# Design review of a minibinder against type I 3-dehydroquinate dehydratase

This site on a gammaproteobacterial type I 3-dehydroquinate dehydratase posed two chemical problems at once. A strand offered backbone groups in need of hydrogen-bond partners, while the helix beside it presented a largely nonpolar face with charged residues nearby. A binder had to pair with the first and cover the second.

Target sequence: VPITAKTKEQALAQAQVIANTADTDLEEFLIDLLSFASDTKQVIALGHGLKKILGNKPMIATIRTKNEGGQLEISDADYGKTYQAYLKNPFMDWLDVEMFRDQKVVSEIVQKAHQKKVLVVMSNHDFQKTPSQDEIEKRLLKQDQMGADVLKIAVMPKSKQDVFTLMNATLKVSQQTTK

Starting design, a 94-residue minibinder: RKYIVAALPFPANDEDEFREYLGALLRFLLELSGEDAEELRRFLRKLLRHRPPEDDVYRLDVDDDDFVLILPPFPSDDDDFPDGDGIRTVYIIV

Modelled complex:
């Protein structure tokens, strides 16, 4: 269940509703939607407040950047600094990391996350089209190579064939990865 | 085993197109599943009849792998479509 709030008060209220609901599996904190998304100290404070309200319910924290269809314009350097700051005393169980940010930055985020027992969803998004099957497979395998715990891709279909393209790529990669 | 999340964002402004693409996805999954996918077959029949699904999460067992299909909210015949960003996303977890 996503937390879609723009303000601290809305986020805390949404978290309380989720905490009172027995049947939720994974709660997503969408940081880029906050009016104060670039204020790292306020986001960290809110993140710990949400964790306390959600209790044992797992949380994924996500900055979706403008390059990948989200709300926050941020440099690779600041993306890395922000996530490293979150990971000093983590408030999340899962962190969404965009695969095409600077490769060194992404690698260091993954290393720190795992050191702190935070799992990584590595993601890529194309809201304009569906890439070729080979390109989708290449991106997913690269996410695995970079240490992601969950591989994620979102692509815009333009036809029924594009749906098959995504699914064929997904199935092929699932058969290639090992437990 | 690592999970793969495949997401298909659809524009929310064309219910028939959304249902057509979702139908194609369901047929693909049914061809993979064989005989044990009765819940998915029932969902496909409801989709083809322009009726809302019974659940928002469907599980499919293919060769001991568990596929999970997650649907966006479906309106009833009388309800307006969502006003969010104009995109409805279907998630498939493999």
């Amino acid at each position: 269940v996503p937390i879609t709030a723009k303000t601290k008060e809305q986020a805390l209220a949404q978290a309380q509703v989720i905490a009172n609901t027995a049947d939720t599996d994974l709660e997503e904190f969408l940081i880029d939607l906050l009016s104060f998304a670039s204020d790292t100290k306020q986001v960290i404070a809110l993140g710990h407040g949400l964790k306390k309200i959600l209790g044992n319910k797992p949380m994924i924290a996500t900055i979706r950047t403008k390059n990948e269809g989200g709300q926050l314009e941020i440099s690779d350097a600041d993306y890395g600094k922000t996530y490293q700051a979150y990971l000093k005393n983590p408030f999340m169980d899962w962190l969404d990391v965009e695969m095409f940010r600077d490769q060194k930055v992404v690698s260091e985020i993954v290393q720190k996350a795992h050191q702190k027992k935070v799992l990584v969803v590595m993601s890529n998004h194309d809201f304009q089209k569906t890439p070729s099957q080979d390109e989708i497979e290449k991106r997913l395998l690269k996410q695995d190579q970079m240490g992601a715990d969950v591989l994620k891709i979102a692509v815009m279909p333009k036809s029924k064939q594009d749906v098959f393209t995504l699914m064929n790529a997904t199935l092929k990669v699932s058969q290639q990865t090992t437990k | 085993r690592k999970y793969i999340v495949a997401a298909l964002p659809f524009p929310a402004n064309d219910e028939d197109e959304f249902r057509e693409y979702l139908g194609a996805l369901l047929r693909f999954l049914l061809e993979l599943s064989g005989e044990d996918a009765e819940e998915l077959r029932r969902f496909l029949r409801k989709l083809l009849r322009h009726r809302p699904p019974e659940d928002d999460v469907y599980r499919l067992d293919v060769d001991d792998d568990d596929f999970v299909l997650i649907l966006p909210p479906f309106p009833s015949d009388d309800d307006d479509f969502p006003d969010g960003d104009g995109i409805r996303t279907v998630y498939i977890i493999v």

In the starting model, the binder's first strand paired with target Leu151, Ile153 and Val155, and its first helix lay along the target helix from Lys160 to Leu171. All structures and effects on binding described here were computed, and none was measured. Each mutant was made from the current lead, initially the starting design, and compared with it. Residues numbered above 94 belong to the target, and the rest belong to the binder unless stated otherwise.

1. Ala7→Ser/Leu8→Val altered the first strand. Ala7 had paired with the backbone of Ile153 and Val155 and touched Ala154, while Leu8 reached Pro157, Val163 and Leu166. Predicted binding was much weaker, and the mutant could not be placed reliably. Valine may have been too short to replace leucine, although the effect of the more polar serine could not be separated.

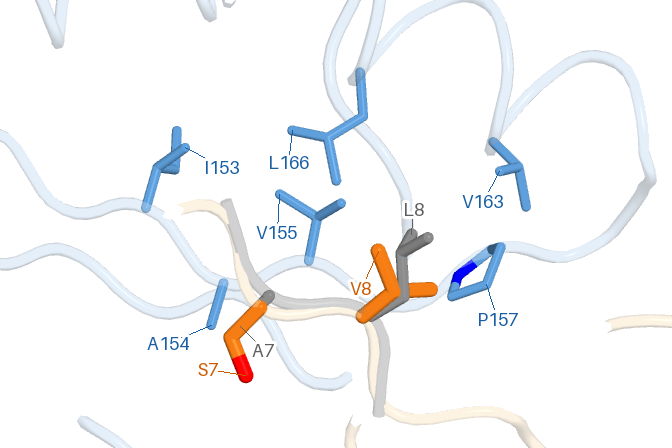
Ala7→Ser/Leu8→Val near target Ala154, Pro157, Val163 and Leu166, with old side chains in gray, new ones in orange and target residues in blue. Throughout, dashed lines are the polar contacts of just the one model drawn; only those that persist from model to model count as bonds in the text.

2. Tyr3→Phe/Val5→Ile/Ala7→Gln changed three residues whose backbones bonded to the target strand between Leu151 and Val155. Val5 also lay against Lys152, and Ala7 against Ala154. The result was a large predicted loss, with no dependable model of the complex. All three replacements could in principle make the same backbone bonds, so the cause remained unclear.

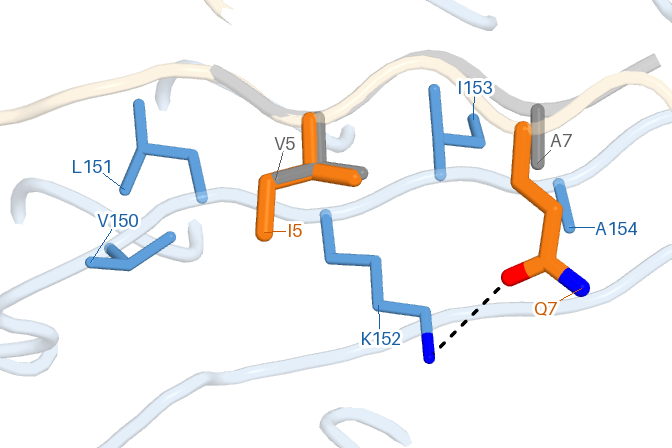
Val5→Ile and Ala7→Gln beside the target strand from Val150 to Ala154.

3. Ala6→Tyr put an aromatic ring in place of a methyl group that rested on target Leu166. This mutation alone made predicted binding far weaker and left the binder's position uncertain. The space between the paired strand and the target helix was probably too tight for tyrosine.

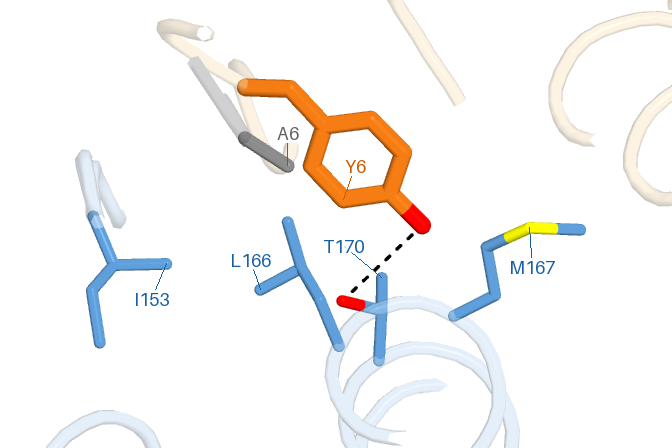
Ala6→Tyr among target Ile153, Leu166, Met167 and Thr170.

4. Ile4→Thr/Pro9→Trp/Phe10→Trp changed both ends of the first strand. Ile4 had filled a pocket formed by Leu140, Leu151, Thr170, Val173 and Ser174. Pro9 touched Phe127, Val155 and Met156, and Phe10 touched Pro157. A large predicted loss followed, without a trustworthy bound structure. A hydroxyl in the mostly nonpolar pocket or crowding by adjacent tryptophans could have been responsible.

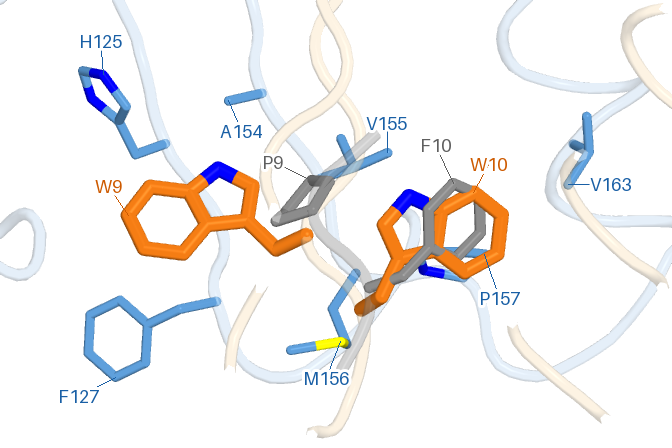
Pro9→Trp and Phe10→Trp near target Phe127, Val155, Met156 and Pro157.

5. Ala6→Ser/Leu25→Glu introduced polar groups where Ala6 met Leu166 and where Leu25, on the first helix, met Val163 and Met167. Predicted binding fell steeply, and the new contacts could not be established. Burying a carboxylate against nonpolar side chains is costly, which made glutamate a plausible cause, though serine may have contributed.

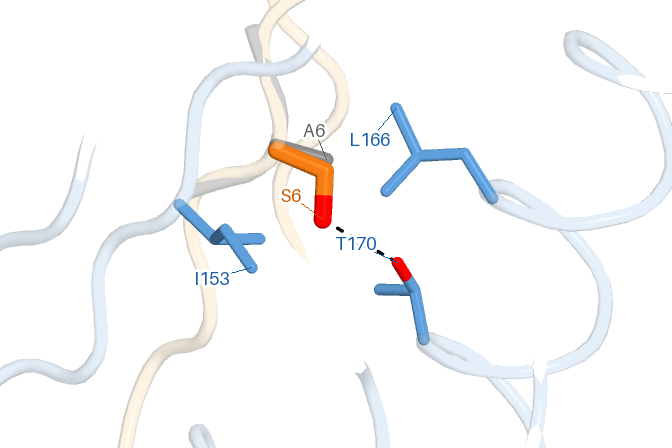
Ala6→Ser with target Ile153, Leu166 and Thr170.

6. Val94→His replaced the binder's last residue, which sat on the fourth strand against target Thr170. Binding was predicted to be weaker, and no reliable arrangement emerged. The larger, more polar imidazole may have fitted poorly where the compact valine had been.

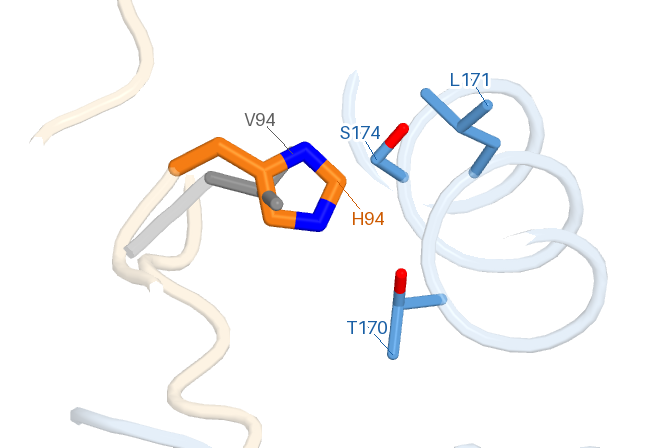
Val94→His near target Thr170, Leu171 and Ser174.

7. Tyr21→Arg/Leu32→Pro modified the first helix. Tyr21 had lain against Pro157, Ser159 and Lys160 and hydrogen-bonded to the backbone of Lys158 and Ser159, while Leu32 touched Leu171. The predicted loss was large, and the binding geometry was unresolved. Arginine may have been repelled by Lys160, and proline may have distorted the helix.

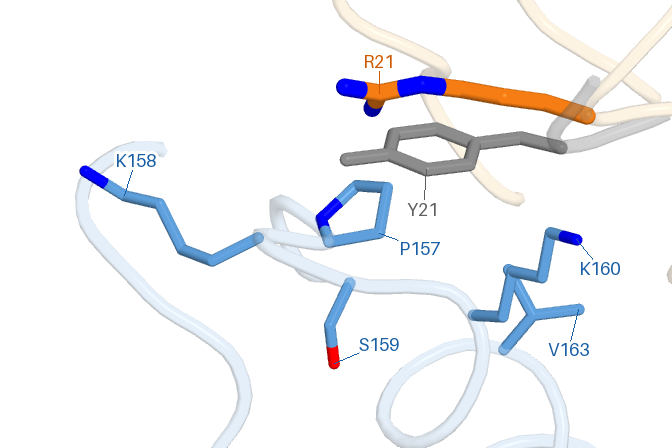
Tyr21→Arg, with the mutant laid onto the earlier design's pose, near target Pro157 to Lys160 and Val163.

8. Ala6→Val/Leu25→Val/Phe28→Met exchanged nonpolar side chains facing the target helix. Ala6 had contacted Leu166, Leu25 had contacted Val163 and Met167, and Phe28 had covered Phe164, Met167 and Asn168. Predicted binding was much weaker, with no credible placement of the binder. Since all three positions stayed nonpolar, shape probably mattered here as well as hydrophobicity.

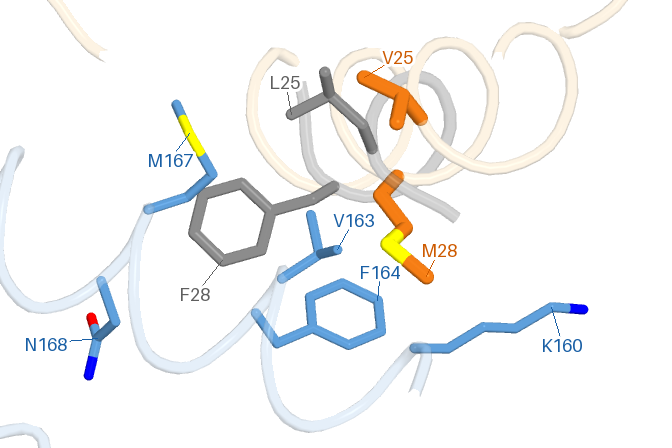
Leu25→Val and Phe28→Met facing target Val163, Phe164, Met167 and Asn168.

9. Leu25→Met substituted an unbranched side chain of similar size at the contact with Val163 and Met167. It produced a predicted loss, and the modelled complex was too uncertain to interpret. Leucine's branched shape may have suited this patch better than a flexible thioether did.

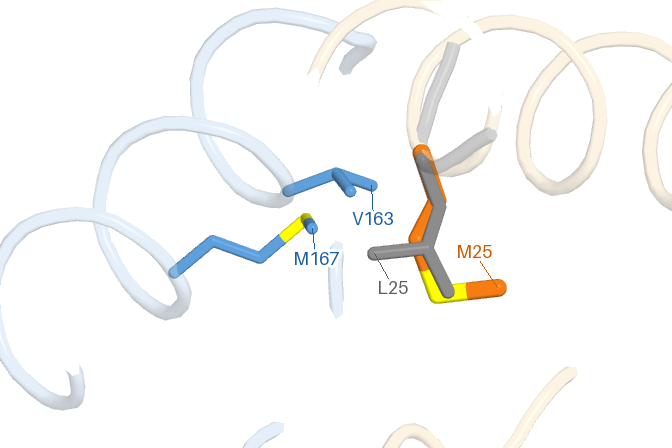
Leu25→Met opposite target Val163 and Met167.

10. Pro9→Asn removed the ring that had touched Phe127, Val155 and Met156 near the end of the first strand. Predicted binding was much stronger, and this mutant became the current lead. Asn9 still touched Phe127 and Met156 and now formed a backbone hydrogen bond with Val155, while Tyr21 gained contacts with Lys158 and Val163. Proline has no backbone NH, so its replacement probably allowed the strand pairing to extend. Tryptophan had also supplied an NH in mutant 4, but with far more bulk and two accompanying mutations.

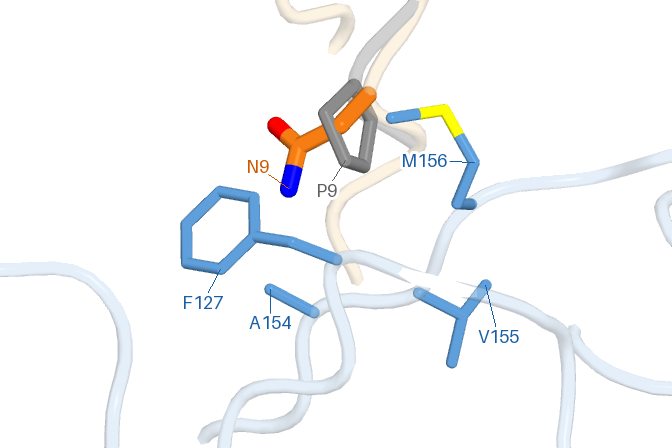
Pro9→Asn with target Phe127, Ala154, Val155 and Met156.

11. Ile4→Val/Ala7→Ile/Asp80→Arg shortened the residue in the Leu140 pocket, enlarged the one beside Ala154 and reversed the charge of a loop residue with no persistent target contact. The combination brought a large predicted loss. Val4 no longer reached Val173, Ile7 kept its backbone bonds and added Lys152, and Arg80 touched the target's Thr4. Elsewhere, Asn9 lost Met156 and Tyr21 lost its hydrogen bond to Ser159. These scattered changes suggested a shift in the binder's seating but did not identify the mutation responsible.

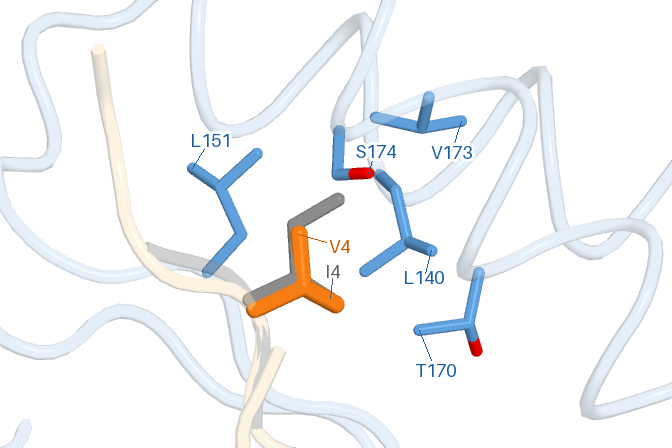
Ile4→Val among target Leu140, Leu151, Thr170, Val173 and Ser174.

12. Tyr3→Pro/Asp65→Ile changed a loop residue that bonded to the backbone of Leu151 and a third-strand residue without a regular target partner. A predicted gain made this the current lead. Pro3 preserved the backbone bond and added contact with Val150, while Ile65 met Leu171 as Phe67 lost it. Proline may have steadied the entry to the first strand, and isoleucine may have suited the nonpolar Leu171 better than aspartate did. Neither was tested alone.

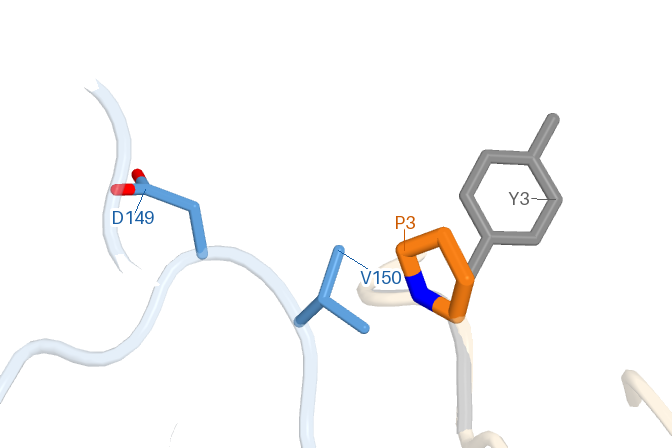
Tyr3→Pro next to target Asp149 and Val150.

13. Ile4→Val, now on its own, trimmed the side chain lying among Leu140, Leu151, Thr170, Val173 and Ser174. Predicted binding was essentially unchanged, and the current lead kept isoleucine. Val4 lost Val173 and Ser174, but Ala6 picked up Thr170 and Val94 picked up Ser174. Its neighbours apparently compensated, which suggested that valine alone did not account for mutant 11.

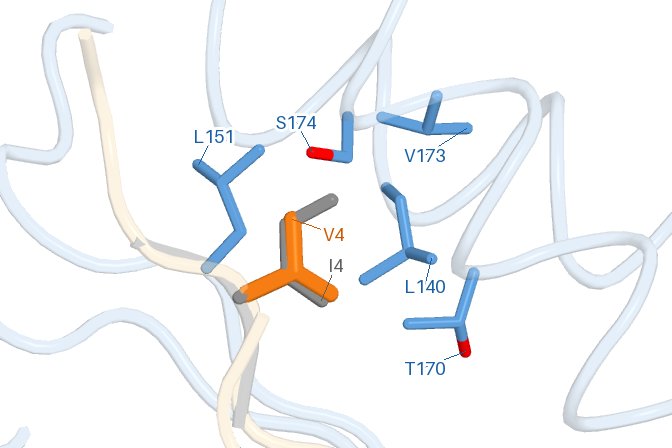
Ile4→Val in the pocket of target Leu140, Leu151, Thr170, Val173 and Ser174.

14. Ala7→Phe/Ile65→Tyr/Ile92→Tyr placed aromatic rings at positions that had touched Ala154, Leu171 and Met167, respectively. Predicted binding was weaker. Phe7 kept the strand pairing and added Lys152, Tyr65 moved to Ser174 and Gln175, and Tyr92 retained Met167 while hydrogen-bonding to Thr170. Phe10, Phe28 and Leu29 gained contacts on the target helix, but Val5 lost Lys152 and Asn9 lost Phe127 and Met156. The added bulk may have disturbed packing along the strand by more than the new contacts repaid.

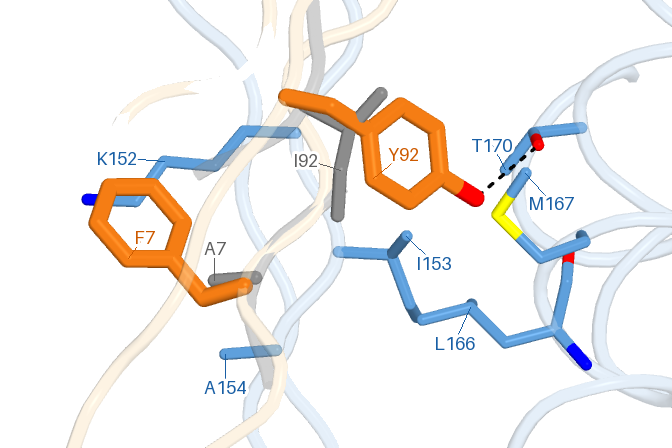
Ala7→Phe and Ile92→Tyr near target Lys152, Ala154, Met167 and Thr170.

15. Arg1→Ser/Tyr21→Leu/Phe28→Trp altered the N-terminus and first helix. Arg1 had only grazed Thr177 and Thr178. Tyr21 had covered Pro157 to Lys160 and Val163, with hydrogen bonds to the target backbone, and Phe28 had lain on Phe164, Met167 and Asn168. Predicted binding was stronger, and all three mutations entered the current lead. Ser1 touched Thr178, and Leu21 contacted Ser159, Lys160 and Val163 without tyrosine's hydrogen bonds. Trp28 kept Phe164 and Met167, reached Leu171 and hydrogen-bonded to Asn168, while Asn9 lost Met156. The indole's broad face and NH plausibly suited this mixed surface, but the gain could be assigned only to the set.

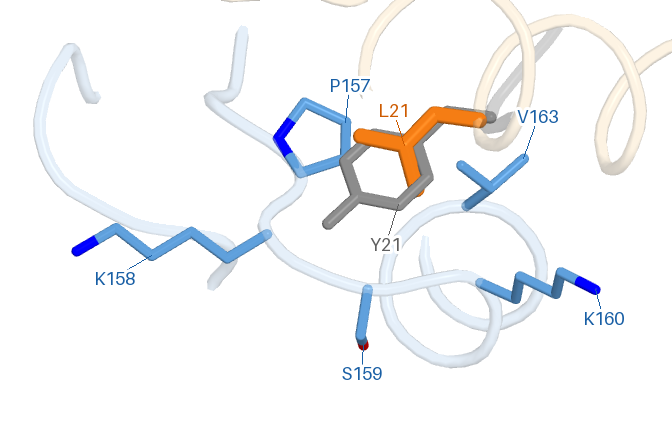
Tyr21→Leu beside target Pro157, Lys158, Ser159, Lys160 and Val163.

16. Ile4→Val/Ala7→Ile/Ile87→Leu changed the residues in the Leu140 pocket and beside Ala154, together with a fourth-strand residue touching Met156. There was no clear predicted gain or loss, so none was retained. Val4 gave up Val173 and Ser174, Ile7 added Lys152, and Leu87 moved to Phe127. Asn9 traded Phe127 for Met156, Ala6 gained Thr170, Pro11 gained Met156 and Leu8 lost Val163, changes that appeared to balance. Tolerance of Val4 with Ile7 cast suspicion on Asp80→Arg in mutant 11, although the surrounding design had since changed.

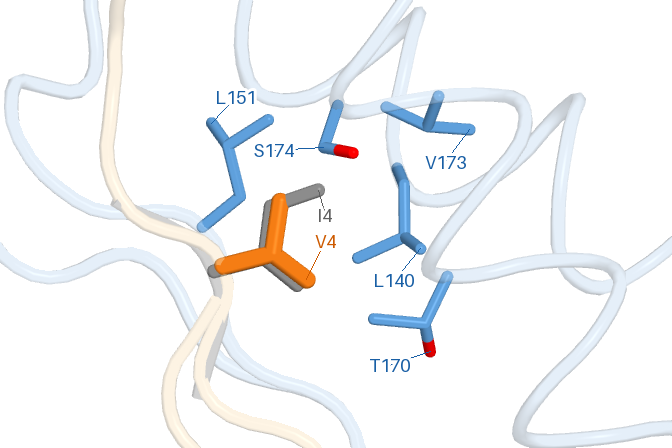
Ile4→Val surrounded by target Leu140, Leu151, Thr170, Val173 and Ser174.

17. Arg27→Glu reversed the charge of a first-helix residue that had no sustained contact with the target. Predicted binding stayed about level, and the mutation was not carried forward. Glu27 likewise found no regular partner. Asn9 and Pro11 gained Met156 and Leu21 gained Pro157, while Leu8 lost Val163 and Glu20 lost its salt bridge to Lys160. Position 27 probably lay too far from the target for its charge to matter much.

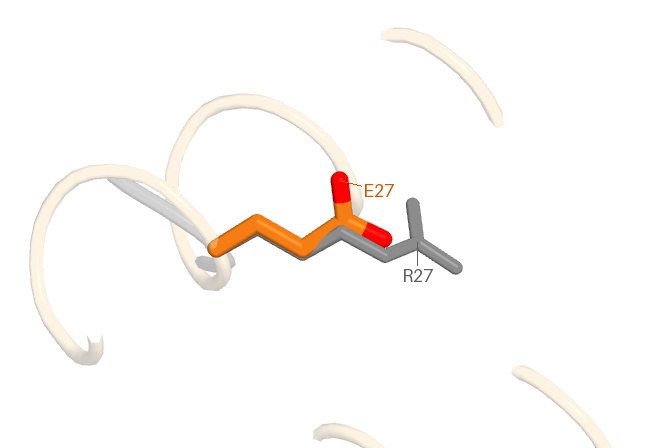
Arg27→Glu, with no target residue close enough to be drawn.

The best design overall was mutant 15, which carried Arg1→Ser/Tyr3→Pro/Pro9→Asn/Tyr21→Leu/Phe28→Trp/Asp65→Ile relative to the start. Its predicted binding was much stronger than that of the starting design, and its interface was modelled with confidence.

Final sequence: SKPIVAALNFPANDEDEFRELLGALLRWLLELSGEDAEELRRFLRKLLRHRPPEDDVYRLDVDDIDFVLILPPFPSDDDDFPDGDGIRTVYIIV

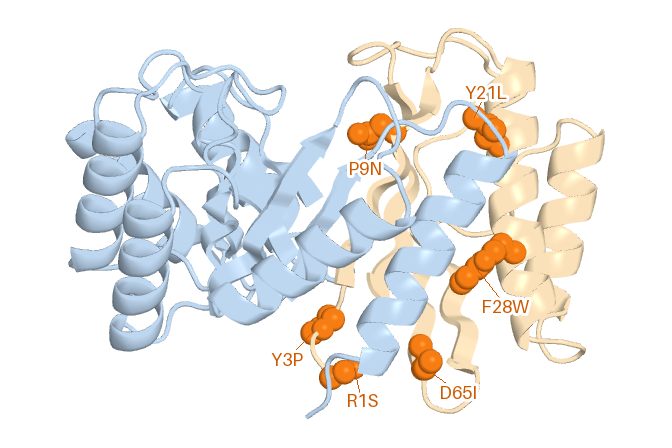
The whole final complex, with the target in pale blue, the binder in pale orange and side chains that differ from the start as orange spheres.

The predictions favored a binder strand that paired with target Leu151, Ile153 and Val155 through the backbones of positions 3, 5, 7 and 9. Asparagine in place of proline at position 9 gave the only gain traced to a single mutation, whereas proline was compatible with pairing at position 3. Facing the target helix, the favored strand carried isoleucine or valine at 4, a small alanine at 6 and leucine at 8.

On the binder's helix, the predictions favored nonpolar cover from target Val163 to Leu171, supplied by leucines at 21, 25 and 32 and by a tryptophan at 28 that also bonded to Asn168. Ile87, Ile92 and Val94 completed the surface against Met156, Met167 and Thr170. Ser1, Pro3, Leu21, Trp28 and Ile65 were supported only in combinations, and Ile65 had no steady target contact in the final model. The clearest things to avoid were tyrosine at 6, methionine at 25 and histidine at 94, each of which weakened predicted binding alone. Less directly, the predictions argued against charge on the nonpolar face, proline in the contacting helix, arginine at 80 and several bulky rings added at once.